# Designing a nanobody against a bacterial cupin domain

The target is a bacterial protein containing a type-2 cupin domain, a compact fold built from β-strands. The binding site spans several of these strands and their neighboring loops.

Target sequence: MEPVNIENLKQFSKEGFRPNIIYMGTRFKIPLICMEDGQFIPPHPSAAGIFYVVEGTAEFTIVGEVKEVGAGSIVIASHGTERGIKAKGRLVVIAFHIT

The binder is a 126-residue nanobody, numbered sequentially along its chain rather than by an antibody scheme.

Starting sequence: QVQLQESGGGLVQAGGSLRLSCAASGSTSRIIIMGWYRQAPGKEREFVAGISKDGYTGYADSVKGRFTISRDNAKNTVYLQMNSLKPEDTAVYYCAVTIPPSDEDYALDLGFDIYWGQGTQVTVSS

Co-folded model of the target and the binder:
Amino acid sequence: MEPVNIENLKQFSKEGFRPNIIYMGTRFKIPLICMEDGQFIPPHPSAAGIFYVVEGTAEFTIVGEVKEVGAGSIVIASHGTERGIKAKGRLVVIAFHIT
Amino acid sequence: QVQLQESGGGLVQAGGSLRLSCAASGSTSRIIIMGWYRQAPGKEREFVAGISKDGYTGYADSVKGRFTISRDNAKNTVYLQMNSLKPEDTAVYYCAVTIPPSDEDYALDLGFDIYWGQGTQVTVSS
Repeated sequence: MEPVNIENLKQFSKEGFRPNIIYMGTRFKIPLICMEDGQFIPPHPSAAGIFYVVEGTAEFTIVGEVKEVGAGSIVIASHGTERGIKAKGRLVVIAFHIT
Repeated sequence: QVQLQESGGGLVQAGGSLRLSCAASGSTSRIIIMGWYRQAPGKEREFVAGISKDGYTGYADSVKGRFTISRDNAKNTVYLQMNSLKPEDTAVYYCAVTIPPSDEDYALDLGFDIYWGQGTQVTVSS
């Protein structure tokens, strides 16, 4: 499997975000999430997720609790917990969803 | 298909208020977020505000505290109350709805398709 450099995979749209799916397997998925200012994913339950903020500032909502985090931060949502992400400025997040 | 009917634009003096509305019709059951974008002359279209079915909201920093978004789920209608308007708010305002790319998975992490209205002009004079 070839190494992946995410700099060439960042894709932004002011008309909606389109994650680049780096890996889609039976045990886990790796979306690269690129969002413009104010774009958001509303709180929702999902699989266990590990989120690494590559660049920018994110407002994460985890089970109703809001946390603002910047580049270098790791956020973890357990299976079935509600999570949401709101971009404050341009945001890049790499996610690891454990299925 | 989704059809969007916008209203409420116009000319207003700085410091004034306007209320935009947008009614969605057609295939509305999959709409996750209703909201507003705007495009000023010579600029790219930019996010203004959005609201989810459950009332979760997002605002661009430039409008936070001055604009309020609300939604009537029974009417599939979104409203934008714009207060303390500034000349910088002059733009065409587009109603937008977001729909997941697939019905088979609840996969908000996979992105959204955005469908646009025709736009309504808001002009704020000094």

All structures and binding effects here are computational predictions, with no experimental measurement behind them. Each round alters the parent sequence, meaning the best binder so far, and its substitutions are carried forward only if they improve on it.

## Round 1: p.Phe112Trp and p.Asp113His

Judged against the parent sequence, p.Phe112Trp with p.Asp113His confers diminished predicted binding. In CDR3, Trp112 keeps the contact with target Phe17 and reaches target Phe40, Ile41 and Pro42. However, the backbone hydrogen bond from position 112 to target Arg18 disappears, as does the salt bridge from Asp113 to that arginine. Losing these polar links may outweigh the added packing.

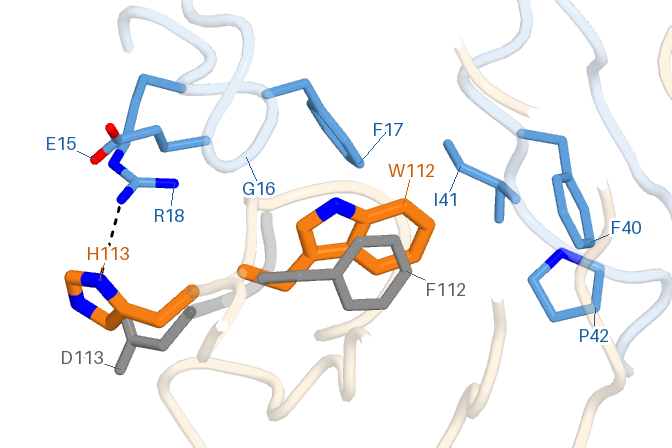
Positions 112 and 113 in p.Phe112Trp and p.Asp113His near target Phe17, Arg18 and Phe40, with old side chains gray, new ones orange and target residues blue. Only one of the repeated predictions is pictured each time, with dashes for its possible hydrogen bonds; some don't hold up in repeat predictions, and the text doesn't count them.

## Round 2: p.Gly50Ser

The p.Gly50Ser variant should bind far less tightly than the parent sequence. Gly50, in CDR2, only grazes target Phe40, yet serine leaves no reliable model of the complex. So slight a contact does not explain so large an effect.

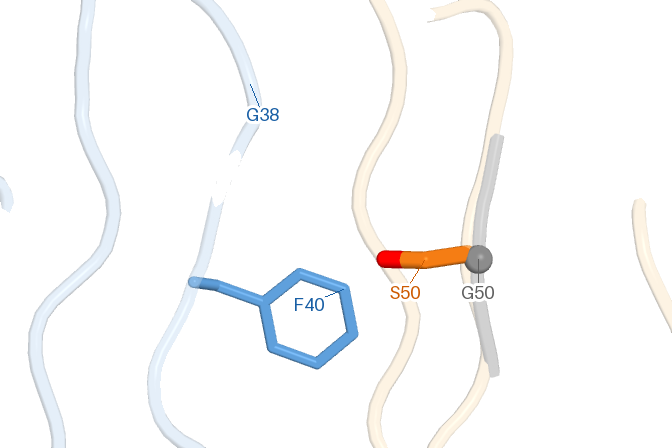
The p.Gly50Ser variant laid onto the parent's pose, beside target Gly38 and Phe40.

## Round 3: p.Ala107Gln and p.Asp109Met

With p.Ala107Gln and p.Asp109Met, affinity is estimated to be higher than that of the parent sequence. Both lie in CDR3. Ala107 has no stable contact, whereas Gln107 makes backbone hydrogen bonds to target His44 and Ser46. Asp109 hydrogen-bonds to target His97, while Met109 settles among target Phe17, Ile33, Ile41, Phe51, Arg83 and Ile85.

A flexible, nonpolar side chain plausibly suits this largely hydrophobic pocket, though neither substitution is tested alone. Binder Leu108 also shifts toward target Lys29 and His97. Both substitutions are carried forward.

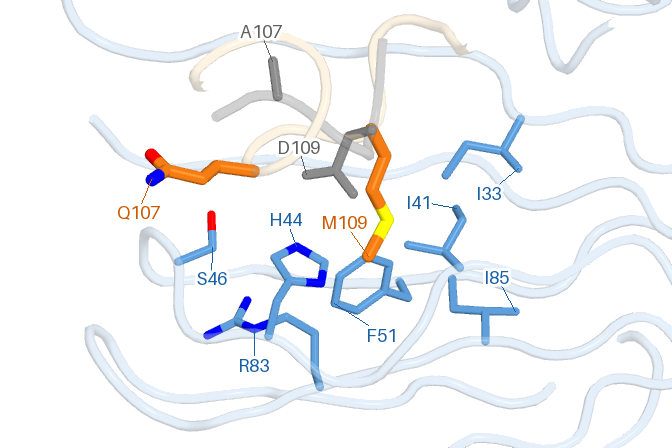
The p.Ala107Gln and p.Asp109Met substitutions with target Ile33, Ile41, His44, Ser46, Phe51 and Ile85.

## Round 4: p.Tyr56Leu and p.Tyr106Asn

With p.Tyr56Leu and p.Tyr106Asn, the modelled grip on the target is far looser than before. Tyr56 in CDR2 rests on target Phe40, Pro42, Pro43 and Lys86, and Tyr106 in CDR3 on target His44. The variant has no dependable pose. Flat rings pack well against prolines and other rings, so removing both tyrosines may strip away too much support.

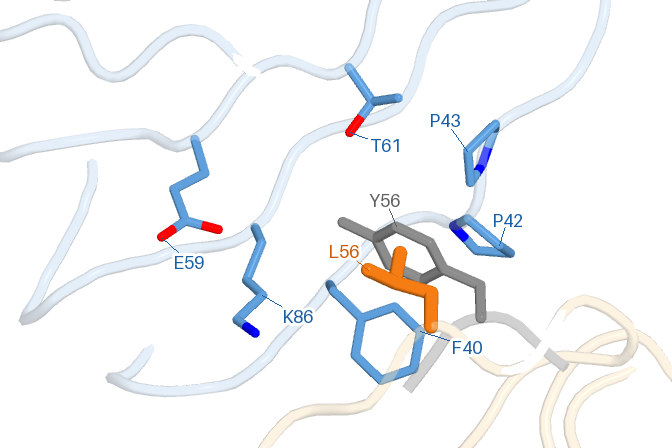
The p.Tyr56Leu substitution near target Phe40, Pro42, Pro43 and Lys86.

## Round 5: p.Leu108Pro

Carrying p.Leu108Pro, the binder is predicted to be impaired relative to the parent sequence. Leu108 lies against target Lys29, His97 and Thr99, with a backbone hydrogen bond to His97. Proline trades these for packing on target His44, and binder Gln107 loses its hold on that histidine. Proline's constrained backbone, which lacks an amide hydrogen, probably disturbs this stretch of CDR3.

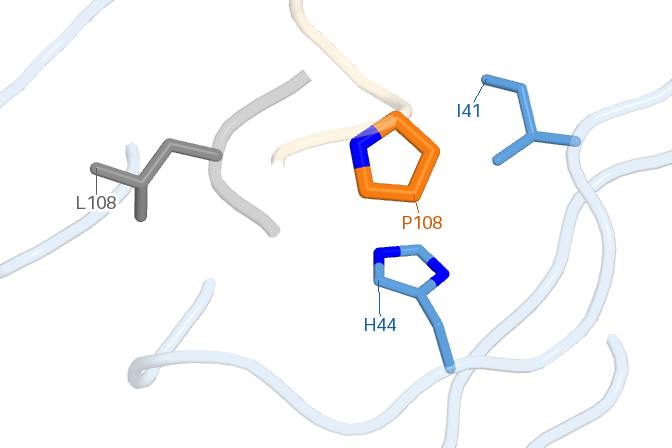
The p.Leu108Pro substitution near target Ile41 and His44, with the old binder laid onto the new pose.

## Round 6: p.Gly50His and p.Phe112Tyr

Compared with the parent sequence, p.Gly50His with p.Phe112Tyr confers weaker computed binding. His50 hydrogen-bonds to the backbone of target Gly38 and packs against target Phe40. Tyr112 bonds to the Phe40 backbone but gives up phenylalanine's contact with target Ile41. Elsewhere, binder Glu104 loses its salt bridge to target Lys29. New hydrogen bonds need not repay the cost of burying polar groups.

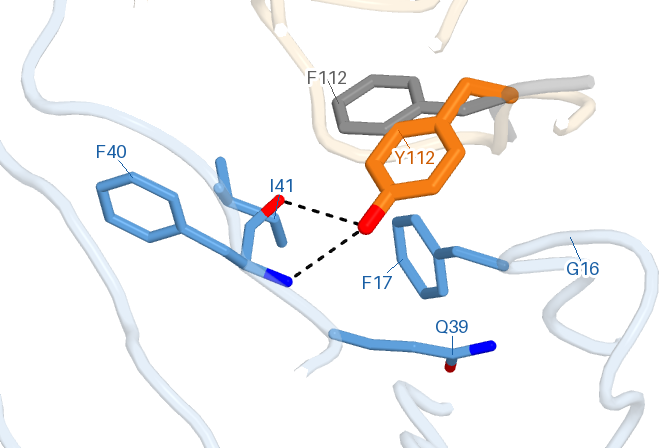
The p.Phe112Tyr substitution with target Phe17, Phe40 and Ile41.

## Round 7: p.Ser52Tyr

The p.Ser52Tyr variant is expected to bind less tightly than the parent sequence. Serine and tyrosine both touch target Pro42 from CDR2, so the larger side chain finds no new partner. The contacts leave the decline unexplained.

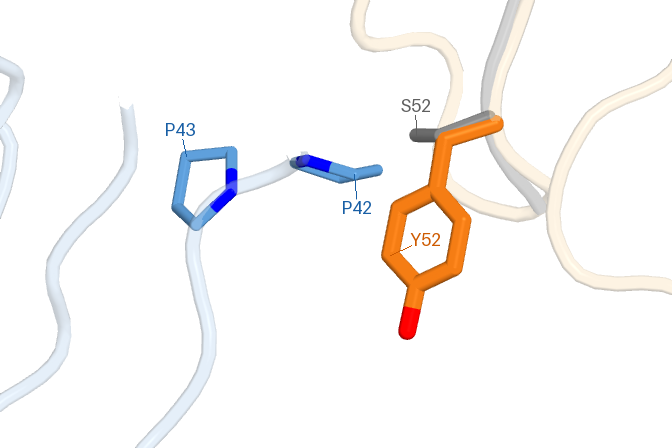
The p.Ser52Tyr substitution beside target Pro42 and Pro43.

## Round 8: p.Tyr106Leu

The p.Tyr106Leu variant's affinity is estimated to be lower than that of the parent sequence. Leu106 makes a backbone hydrogen bond to target His44 but loses tyrosine's packing there, and binder Leu108 leaves target Thr99. This lone substitution suggests that an aromatic ring suits the histidine better than a branched chain does.

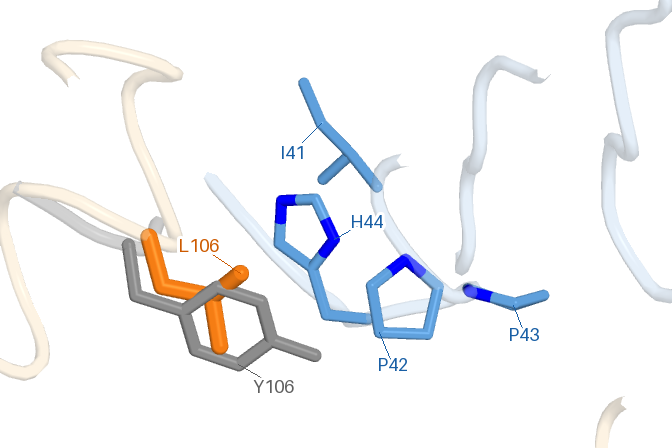
The p.Tyr106Leu substitution near target Pro42, Pro43 and His44.

## Round 9: p.Tyr56His and p.Leu110Ile

With p.Tyr56His and p.Leu110Ile, the predicted grip is looser than before. Ile110, in CDR3, preserves leucine's contacts with target Ile21, Met24 and Pro31. The smaller His56 ring keeps target Pro43 but loses Phe40, Pro42 and Lys86. Position 56 is therefore the likelier cause, although the pairing prevents certainty.

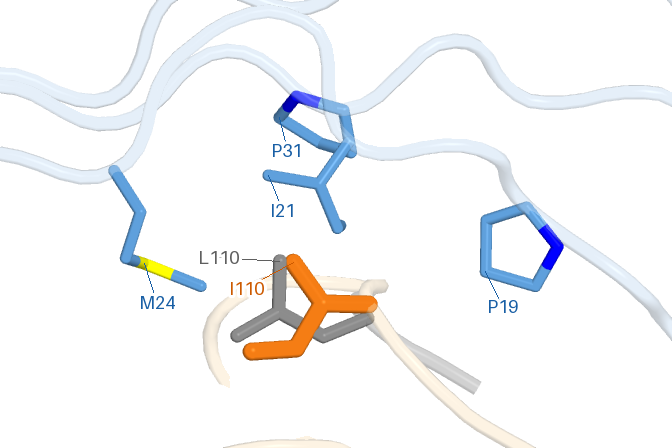
The p.Leu110Ile substitution with target Pro19, Ile21, Met24 and Pro31.

## Round 10: p.Leu110Ser and p.Ile114Leu

Carrying p.Leu110Ser and p.Ile114Leu, the binder is predicted to be severely impaired relative to the parent sequence. Small, polar Ser110 abandons target Ile21, Met24 and Pro31 and merely brushes Pro19 and Lys29. At the end of CDR3, Leu114 retains target Glu15 but loses Gly16. Uncovering the hydrophobic patch is plausibly the greater cost, and binder residues 107 to 109 also shed contacts.

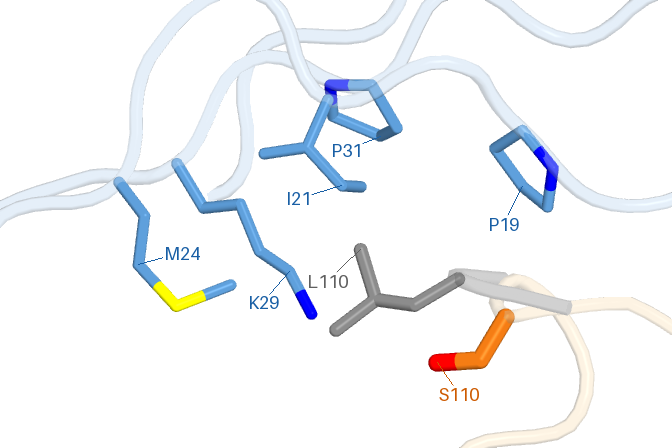
The p.Leu110Ser substitution near target Pro19, Ile21, Met24, Lys29 and Pro31.

## Round 11: p.Gly58Asn

Judged against the parent sequence, p.Gly58Asn confers improved predicted binding. Gly58 in CDR2 scarcely reaches target Phe40 and Lys86. Asparagine packs against both and hydrogen-bonds to the backbone of target Gly38, apparently filling a gap while satisfying its own polar group. Binder Tyr56, Tyr106 and Trp116 also gain hydrogen bonds, though the Glu104 salt bridge is lost. Asn58 joins the parent sequence.

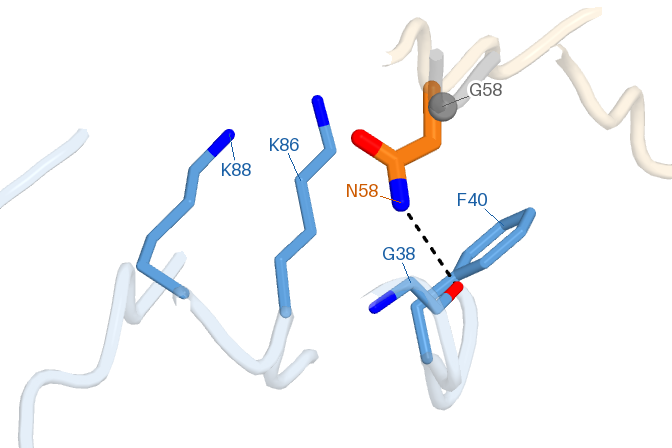
The p.Gly58Asn substitution with target Gly38, Phe40, Lys86 and Lys88.

## Round 12: p.Tyr106Thr and p.Asp113Glu

The variant with p.Tyr106Thr and p.Asp113Glu should bind less tightly than the parent sequence. Glu113 preserves the salt bridge to target Arg18 and adds packing there. Tyr106 covers target Pro42 and His44 and bonds to the Pro42 backbone, whereas threonine hardly reaches His44. As in round 8, the missing ring is a plausible explanation.

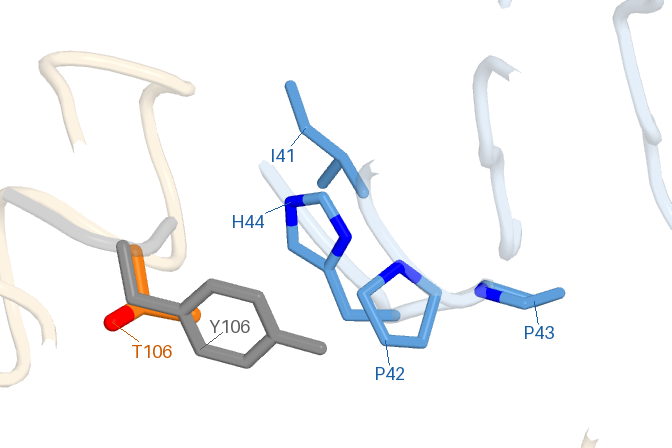
The p.Tyr106Thr substitution near target Pro42, Pro43 and His44.

## Round 13: p.Asp54Glu and p.Ile114His

With p.Asp54Glu and p.Ile114His, affinity is estimated to exceed that of the parent sequence. Neither acid at CDR2 position 54 contacts the target consistently. Ile114 lies on target Glu15 and Gly16, with a backbone hydrogen bond to Glu15. His114 instead packs on target Gly16 and Phe17 and bonds to the Phe17 backbone. A polar ring may suit this loop's accessible backbone, but its contribution is not isolated. Both substitutions are retained.

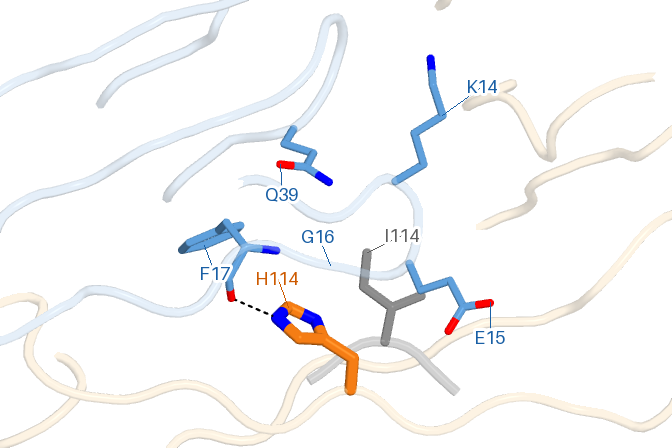
The p.Ile114His substitution with target Glu15, Gly16 and Phe17.

## Round 14: p.Asn58Gly and p.Tyr106Lys

With p.Asn58Gly and p.Tyr106Lys, the computed grip is much looser than before. No credible pose emerges. The substitutions remove both the asparagine that engages target Gly38, Phe40 and Lys86 and the ring on target His44. Earlier rounds suggest that each loss contributes.

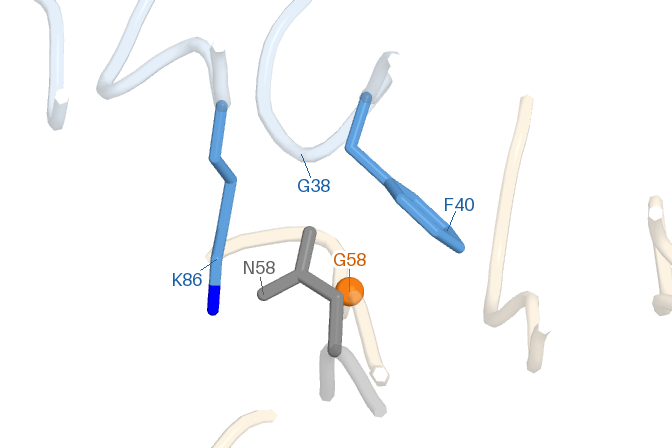
The p.Asn58Gly substitution near target Gly38, Phe40 and Lys86.

## Round 15: p.Ile33Glu and p.Leu110Tyr

Carrying p.Ile33Glu and p.Leu110Tyr, the binder is predicted to be greatly impaired relative to the parent sequence. Binder Ile33, in CDR1, sits on target Phe40 and Pro42, a poor setting for a charge. Tyrosine may also be too bulky for leucine's place among target Ile21, Met24, Lys29 and Pro31. Without a trustworthy pose, both explanations remain inferences.

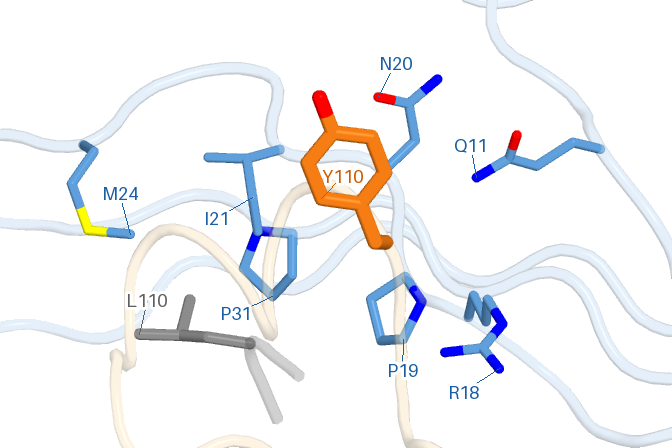
The p.Leu110Tyr substitution laid onto the parent's pose, near target Pro19, Ile21, Met24 and Pro31.

## Round 16: p.Thr57Asp and p.Gln107Thr

Against the parent sequence, p.Thr57Asp with p.Gln107Thr confers diminished predicted binding. The backbone hydrogen bonds survive, from CDR2 position 57 to target Lys86 and from position 107 to target His44 and Ser46. Nearby, binder Tyr106, Leu108 and Leu110 lose contacts while Met109 gains some. These mixed changes offer no clear cause.

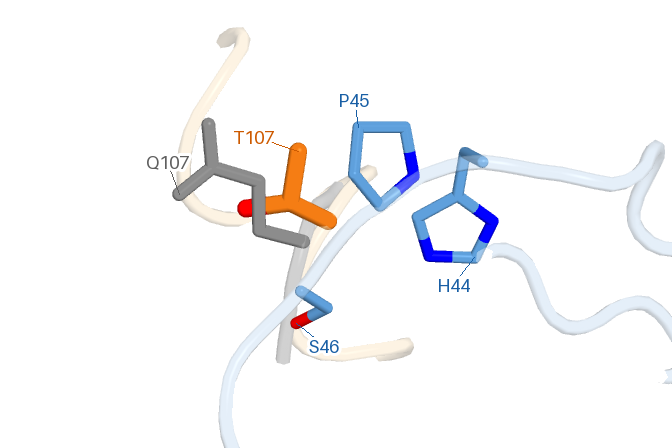
The p.Gln107Thr substitution with target His44, Pro45 and Ser46.

## Round 17: p.Gly50Phe and p.His114Gly

The variant with p.Gly50Phe and p.His114Gly should bind far less tightly than the parent sequence. Phe50 packs on target Gly38 and Phe40, but binder Tyr56 loses target Phe40 and Pro42, perhaps through displacement. Gly114 bonds to the backbone of target Glu15 yet forfeits histidine's contacts with Gly16 and Phe17. The salt bridge from framework Glu44 to target Lys14 also disappears. Either substitution could be responsible.

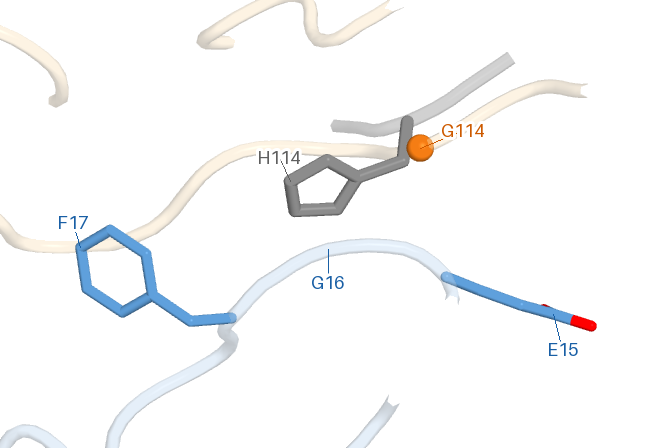
The p.His114Gly substitution beside target Glu15, Gly16 and Phe17.

## The final design

The best design comes from round 13 and carries p.Asp54Glu, p.Gly58Asn, p.Ala107Gln, p.Asp109Met and p.Ile114His. It is predicted to bind far better than the starting nanobody, with a confidently modelled interface.

Final sequence: QVQLQESGGGLVQAGGSLRLSCAASGSTSRIIIMGWYRQAPGKEREFVAGISKEGYTNYADSVKGRFTISRDNAKNTVYLQMNSLKPEDTAVYYCAVTIPPSDEDYQLMLGFDHYWGQGTQVTVSS

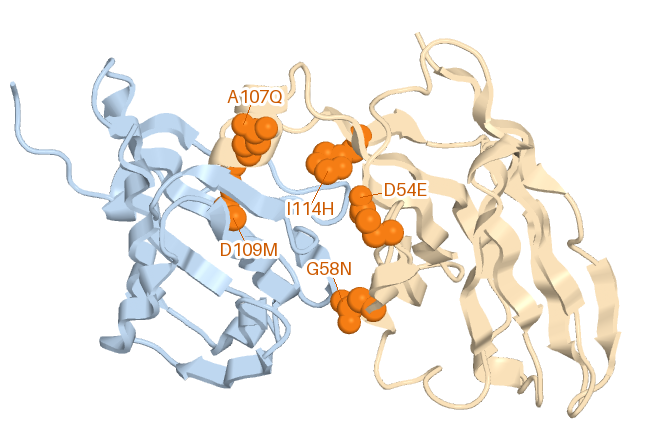
The final complex, with the target pale blue, the binder pale orange and side chains that differ from the start shown as orange spheres.

## What this target wants

The predictions favor a CDR3 with a hydrophobic center: Met109 in the pocket around target Ile41, Phe51 and Ile85, Leu110 on target Ile21, Met24 and Pro31, and Leu108 against target His97. On one side, aromatic Tyr106 covers target His44 while Gln107 supplies backbone hydrogen bonds. On the other, Phe112 and His114 meet target Phe17, and an acid at 113 pairs with target Arg18.

Around target Phe40 and Pro42, the models prefer nonpolar Ile33, a broad ring at 56 and a compact hydrogen-bonding side chain at 58. Only Asn58 shows a predicted gain on its own, since the other retained substitutions arrive in pairs.

The predictions disfavor replacing Gly50, placing tyrosine at 52 or proline at 108, and removing the ring at 106. On evidence from paired substitutions, they also disfavor shrinking Tyr56, charging position 33 and making position 110 polar or bulky. Added contacts often fail to improve predicted binding, particularly when established ones are lost in exchange.